# Designing a nanobody against acetolactate synthase

The target is acetolactate synthase from Blattabacterium cuenoti, possibly just one domain of it. Its site spans a helix, neighboring strands and nearby loops.

Target sequence: MKQKKFRIRVVGENDNRLLSRILIILNRKNLKILYIHGDMNIKNNLKNEHQYIIDLECFKEQLIQIKKLIEKLIGIICISYHHQPLLMKEPIKNI

Starting nanobody: QVQLQESGGGLVQAGGSLRLSCAASGNTSGLNFMGWYRQAPGKEREFVAAIVSDGTAVYADSVKGRFTISRDNAKNTVYLQMNSLKPEDTAVYYCASLNRPYWGQGTQVTVSS

Predicted complex (target, then binder):
Amino acid sequence: MKQKKFRIRVVGENDNRLLSRILIILNRKNLKILYIHGDMNIKNNLKNEHQYIIDLECFKEQLIQIKKLIEKLIGIICISYHHQPLLMKEPIKNI
Amino acid sequence: QVQLQESGGGLVQAGGSLRLSCAASGNTSGLNFMGWYRQAPGKEREFVAAIVSDGTAVYADSVKGRFTISRDNAKNTVYLQMNSLKPEDTAVYYCASLNRPYWGQGTQVTVSS
């Protein structure tokens, strides 16, 4: 059992098509997507930056390939990841 | 300030089809990234599919080729066409906004063998 749960944090410039390009990369890979969340305004002095949180279950080699592909996209400011074994801690809200 | 309302769930035989709808109301500006999750009893919530306002879609591997997500931006509605349904697709299906954290109440889909 070599697959692990990872959280990828992607920060990019305000480009409405950046999300779509990230999703195209994810579509090409056989990945177990656990969670995707986007936040259009991270904070502060750099307006219009977009942050995306992508939780995956995959082999580390797949994660590295995905990271390399995403970081080459025009508009990416930074991308990082970490191993996070407790990604699905939030219960489903029924309201 | 956004309400998401799912509909279209029900009981269907294996191999059958259902179409789920998710209507958004309230302050719907900025709902650019919408999708579906599902949860079966005793199992973790599972990503199913998502769609960007420009029509770009992504799918869980388990539903590729069988499910199609689409949206009607004028109606603020997202659809999930589910074909070739299997008993393992049985779950409560939740509509969600993935760039603004809003969730629907869920609609039950039951696939009998």
């Amino acid at each position: 059992m070599k697959q692990k749960k990872f959280r990828i944090r992607v920060v990019g410039e305000n480009d409405n098509r950046l999300l779509s390009r990230i999703l195209i990369i994810l579509n090409r890979k056989n990945l177990k997507i656990l969670y995707i969340h986007g936040d259009m305004n991270i904070k502060n002095n750099l307006k219009n930056e977009h942050q995306y949180i992508i939780d995956l279950e995959c082999f580390k080699e797949q994660l590295i390939q995905i990271k390399k592909l995403i970081e080459k996209l025009i508009g990416i400011i930074c991308i990082s990841y970490h191993h996070q074994p407790l990604l699905m801690k939030e219960p489903i809200k029924n309201i | 300030q956004v309400q998401l309302q799912e509909s279209g769930g029900g009981l269907v035989q294996a191999g059958g089809s259902l179409r789920l709808s998710c209507a958004a109301s309230g302050n719907t500006s900025g709902l650019n990234f919408m999708g579906w999750y599902r949860q079966a009893p005793g199992k973790e919530r599972e990503f199913v599919a998502a769609i960007v306002s420009d029509g770009t879609a992504v799918y869980a591997d388990s539903v590729k080729g069988r499910f199609t997500i689409s949206r009607d931006n004028a109606k603020n509605t997202v659809y999930l066409q589910m074909n070739s349904l299997k008993p393992e697709d049985t779950a409560v299906y939740y509509c969600a906004s993935l760039n603004r954290p809003y969730w629907g109440q869920g609609t039950q889909v039951t696939v009998s063998s």

All structures and binding effects here are inferred by computation, not observed. Numbering runs sequentially along each chain, without an antibody scheme. Every substitution is made in the binder, on the best design so far, called the incumbent.

## Y59E

Y59 in CDR2 hydrogen-bonds through its backbone to target N27. Does Y59E weaken binding?

Result: No, predicted binding looks unaffected, and the incumbent stays. E59 only grazes N27, but binder K64 gains a hydrogen bond to it, perhaps compensating.

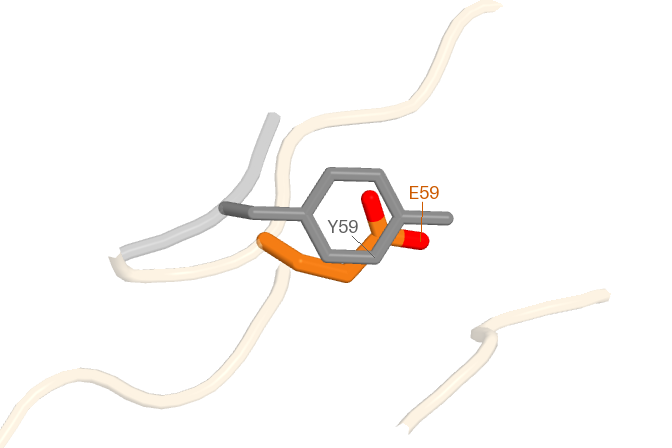
Y59E, with no target residue near enough to draw; close-ups show old side chains in gray, new ones in orange and target residues in blue. Only one of the repeated predictions is pictured each time, with dashes for its possible hydrogen bonds; the text counts only contacts that most of the models share.

## F33V and A57N

F33 in CDR1 rests against target L19, L23 and I36, while the backbone of A57 in CDR2 bonds to target N27. What is the binding outcome of F33V with A57N?

Result: A large predicted reduction. The mutant has no reliable placement on the target, and either substitution could be responsible.

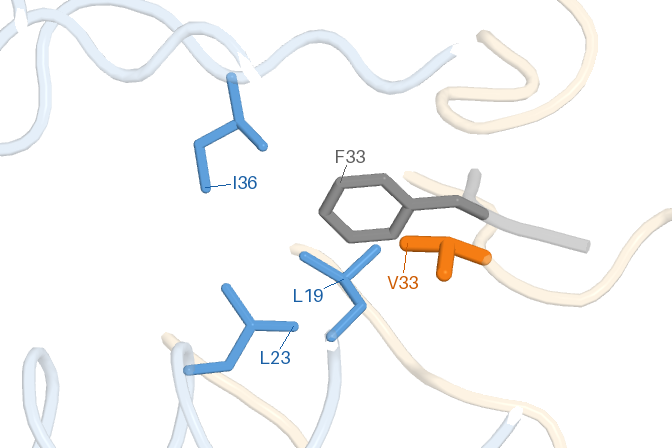
F33V beside target L19, L23 and I36.

## N32F

N32 in CDR1 makes no lasting target contact. Would N32F be a gain or a loss?

Result: A predicted gain, making this the incumbent. F32 lies against target N14, D15, N16 and L19. Its broad ring probably covers surface that the small, polar asparagine leaves unused.

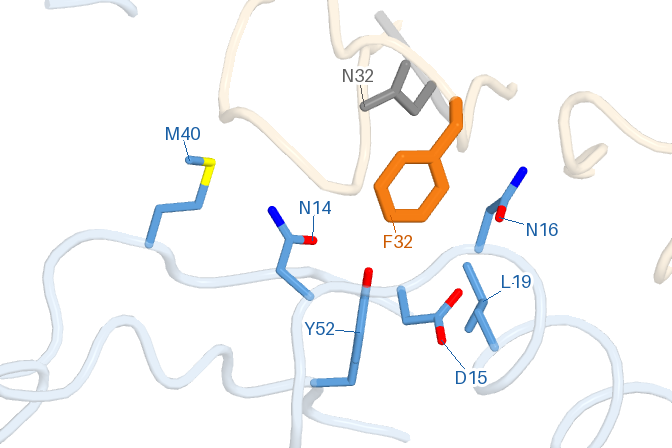
N32F among target N14, D15, N16 and L19.

## V58P and P101F

V58 in CDR2 contacts target L23 and I33; P101 in CDR3 skims target H37, G38 and I92 to N94. Is V58P with P101F worth making?

Result: Probably not; binding is predicted to fall sharply, with no dependable pose. Adding one proline and removing another may disturb both loops.

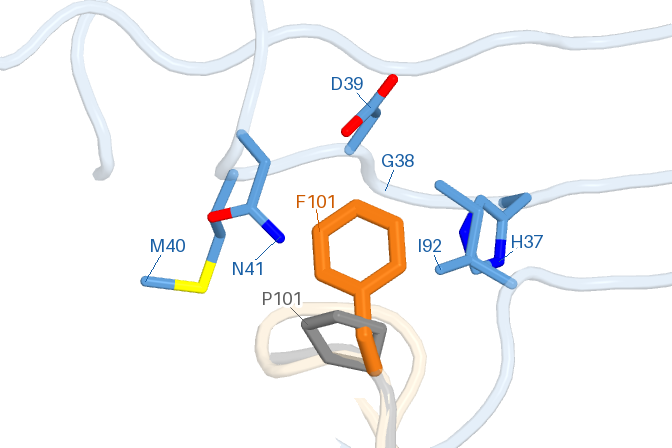
P101F near target H37, G38 and I92, overlaid on the earlier pose.

## F33D and Y102D

F33 now contacts target L19, L23, I36 and Y52, while Y102 in CDR3 brushes target N94. Could F33D with Y102D weaken the interaction?

Result: Yes, severely in the prediction, which finds no settled complex. Burying aspartate against hydrophobic residues is a plausible cost, though Y102D may contribute.

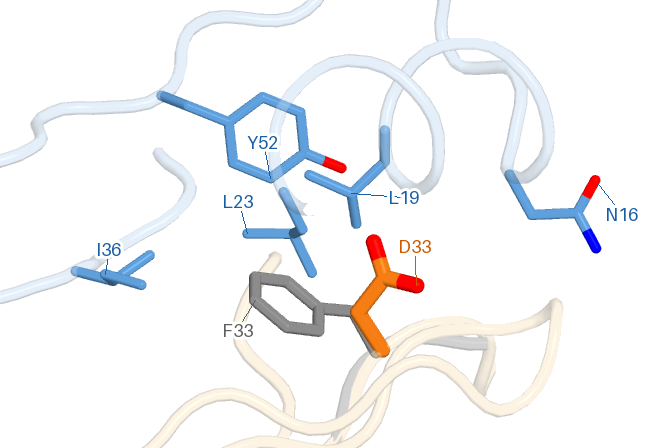
F33D near target L19, L23, I36 and Y52, overlaid on the earlier pose.

## F32I and L98G

F32 covers target N14 to N16 and L19. L98 in CDR3 touches target I36 and pairs backbones with target G38. Does F32I with L98G make the binder stick better?

Result: No, modelled binding is much worse. I32 reaches only target N16 and M40. G98 keeps the G38 bond and adds one to target H37, but loses I36. Reduced packing at either position could explain the drop.

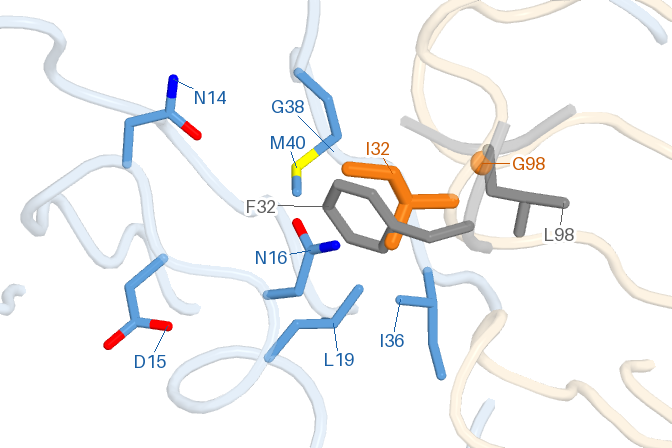
F32I and L98G with target N16, L19, I36, G38 and M40.

## V52P and P101V

V52 in CDR2 sits against target N16 and L19; P101 lightly touches the region around target H37. Does V52P with P101V weaken binding?

Result: Yes, a steep fall is predicted, with no trustworthy pose. Proline restricts backbone geometry, so either substitution might reshape its loop.

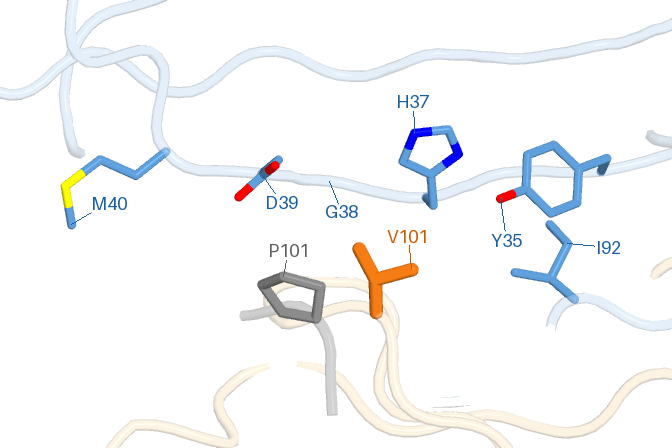
P101V near target H37, G38 and I92.

## F32L

F32 spreads across target N14, D15, N16 and L19. What is the binding outcome of F32L?

Result: A predicted reduction. L32 keeps N16 and L19 and adds target M40, but loses N14 and D15. Hydrophobicity alone seems insufficient; the ring's shape and reach probably matter.

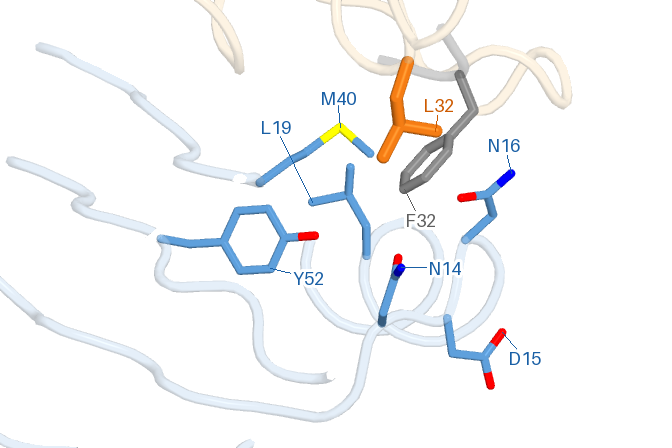
F32L among target N14, D15, N16, L19 and M40.

## V52L and A57N

V52 contacts target N16 and L19, and the A57 backbone bonds to target N27. Would V52L with A57N be a gain or a loss?

Result: A heavy predicted loss, with no secure placement. Leucine may crowd the helix, but A57N appears in an earlier large loss and is equally suspect.

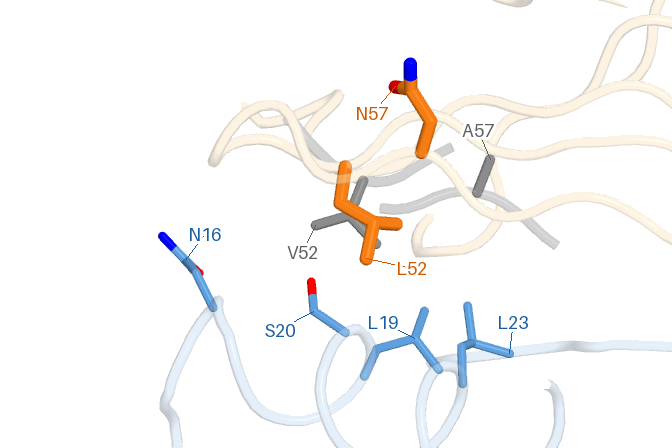
V52L and A57N with target N16, L19, S20 and L23.

## S53T, T56I and L98F

In CDR2, S53 hydrogen-bonds to target N16, and T56 touches target S20 and L23. L98 meets target I36 and G38. Is combining S53T, T56I and L98F worthwhile?

Result: Probably, yes. A gain is predicted, and this mutant becomes the incumbent. T53 keeps its bond, I56 adds target I24, and F98 retains the G38 backbone bond but loses I36. Extra hydrophobic contact with the helix may help, though no substitution is isolated.

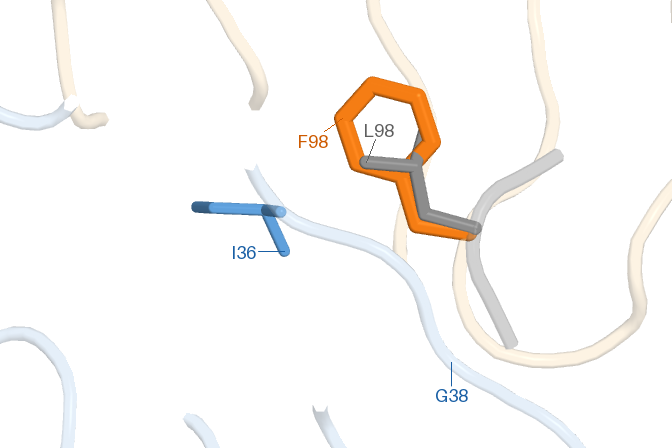
L98F beside target I36 and G38.

## F33G and Y59E

F33 lies against target L19, L23, I36 and Y52; Y59 now lacks a stable contact. Could F33G with Y59E weaken the interaction?

Result: Unlikely; predicted binding strengthens, and both substitutions join the incumbent. G33 hardly reaches L19, and the pose shifts. The E59 backbone bonds to target N27, and binder F47 pairs backbones with target I33. Binder E44 forms a salt bridge with target K5, though it also approaches like-charged target E57.

Removing the ring may let the nanobody reseat. Y59E alone looks neutral in the starting design, but that does not settle its role here.

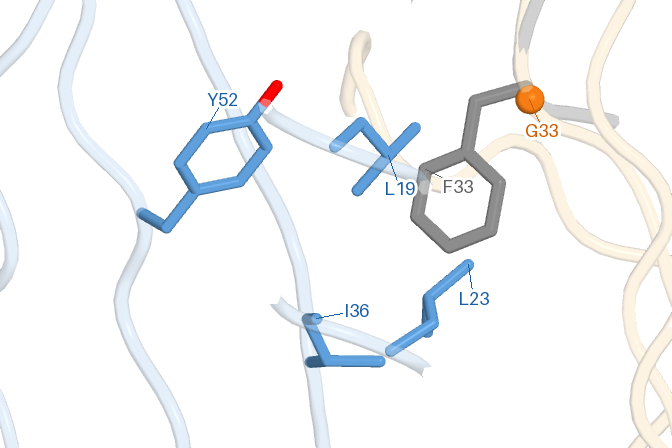
F33G beside target L19, L23, I36 and Y52.

## D54K

D54 in CDR2 touches target R17 and hydrogen-bonds to target S20. Does D54K make the binder stick better?

Result: No, computed binding is far worse, and the pose is unresolved. Lysine probably sacrifices the S20 bond while bringing positive charge toward R17.

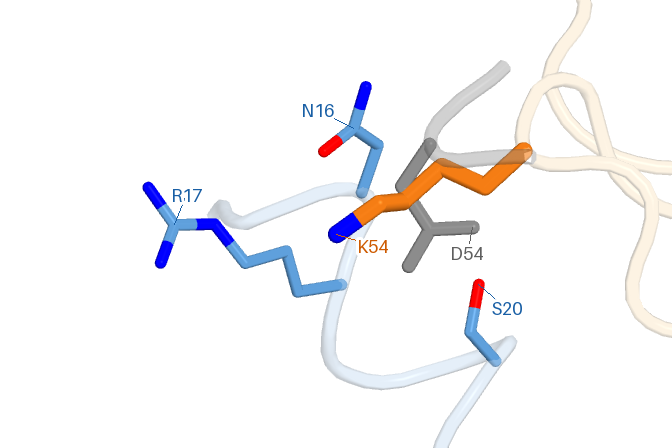
D54K near target N16, R17 and S20.

## R100N

R100 in CDR3 forms a salt bridge with target D39 and a backbone bond with target G38. Does R100N weaken binding?

Result: Yes, it is predicted to. N100 keeps the backbone bond but loses the salt bridge, the likeliest cause. Binder F32 also slips away from target N14 and D15.

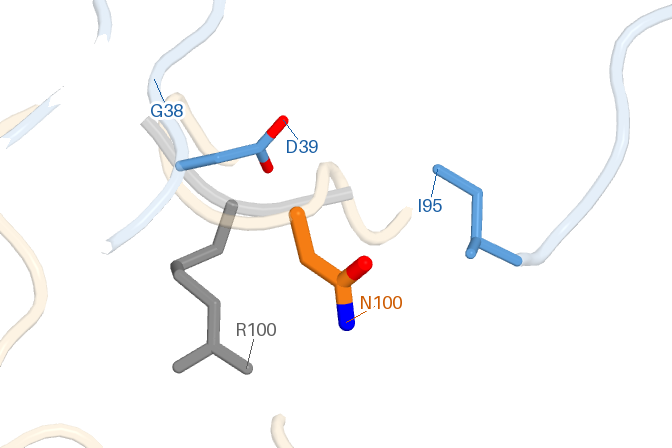
R100N near target G38 and D39, with the old binder overlaid on the new pose.

## I56W

I56 rests on target S20 and I24. What is the binding outcome of I56W?

Result: A large predicted reduction, with no credible pose. Tryptophan is probably too bulky for a spot that accommodates threonine or isoleucine.

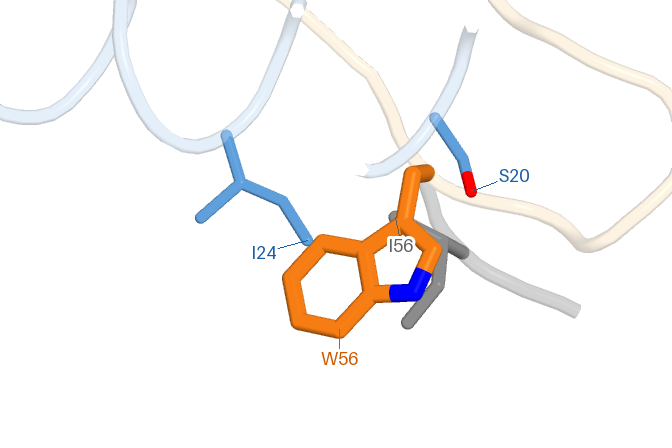
I56W beside target S20 and I24.

## F32K and F98W

F32 covers target N14 to N16 and L19. F98 now touches target I36 and bonds to the target G38 backbone. Would F32K with F98W be a gain or a loss?

Result: A major predicted loss, leaving the placement uncertain. Lysine gives up the aromatic face and tryptophan may crowd the strand, but their effects cannot be separated.

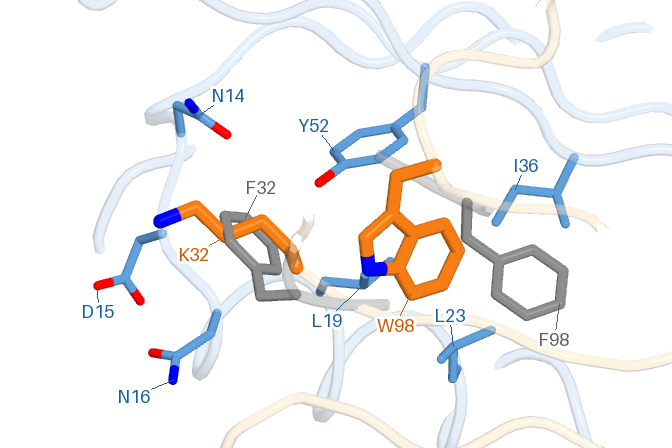
F32K and F98W near target D15, L19 and I36, overlaid on the earlier pose.

## F32Y and V52K

F32 and V52 both touch target N16 and L19; F32 also reaches target N14 and D15, and V52 target S20. Is F32Y with V52K worth making?

Result: Probably not; predicted binding drops steeply, without a convincing complex. A long, charged lysine may fit poorly against the helix, so tyrosine is not necessarily at fault.

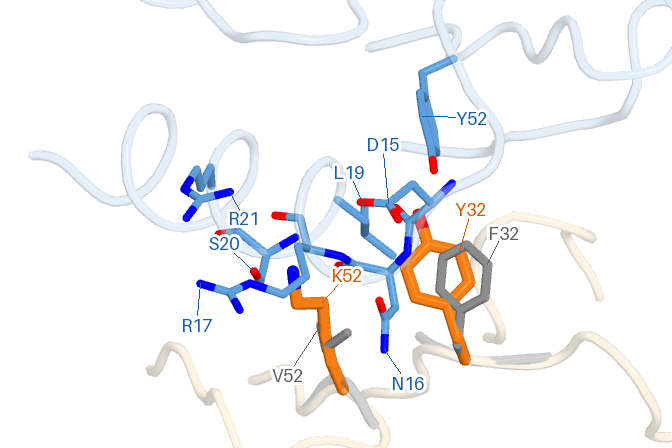
F32Y and V52K near target N16, L19 and S20, overlaid on the earlier pose.

## D54G, N99R and Y102F

D54 engages target R17 and S20. N99 in CDR3 touches target Y52 and bonds through its backbone to target H50, while Y102 grazes target N94. Could D54G, N99R and Y102F together weaken the interaction?

Result: Yes, a large weakening is expected, and no firm pose emerges. Glycine removes the side chain that bonds to S20, though the other substitutions may share the blame.

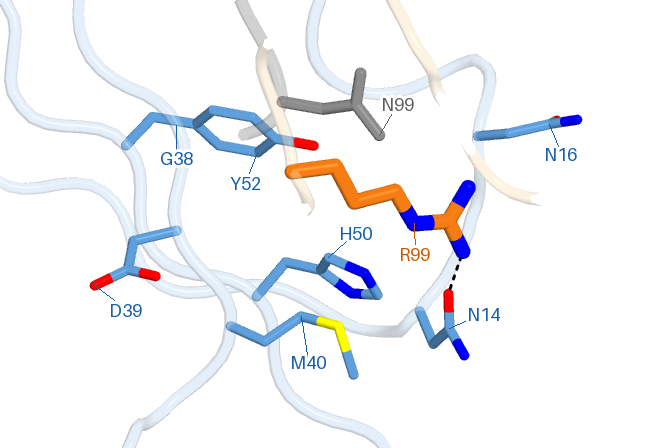
N99R near target G38, H50 and Y52.

## What this target wants

The best design carries N32F, F33G, S53T, T56I, Y59E and L98F. It has a confidently modelled interface and is predicted to bind far better than the start.

Final sequence: QVQLQESGGGLVQAGGSLRLSCAASGNTSGLFGMGWYRQAPGKEREFVAAIVTDGIAVEADSVKGRFTISRDNAKNTVYLQMNSLKPEDTAVYYCASFNRPYWGQGTQVTVSS

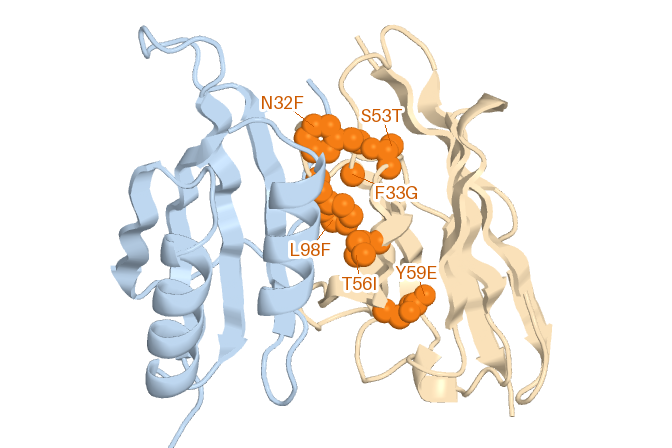
The final complex, with the target pale blue, the binder pale orange and changed side chains as orange spheres.

At the start of the target helix, the predictions favor phenylalanine at binder position 32 over asparagine or leucine. Along the helix, they favor the combination of compact hydrophobic V52, I56 and V58 with T53 and D54, which hydrogen-bond to target N16 and S20. Position 33 can do without a ring, at least as glycine alongside E59.

On the strand side, they favor positively charged R100 opposite target D39, with the F98 and R100 backbones bonded to target G38. Framework residues Y37, R45, F47 and W103 pack along target I33 to Y35, and E44 pairs with target K5, although none is tested by substitution.

The predictions argue against lysine at binder position 54, tryptophan at 56 and loss of the charge at 100. Changes at 52, 57 and 101, and proline at 58, also warrant caution, but their predicted losses come only from combined substitutions.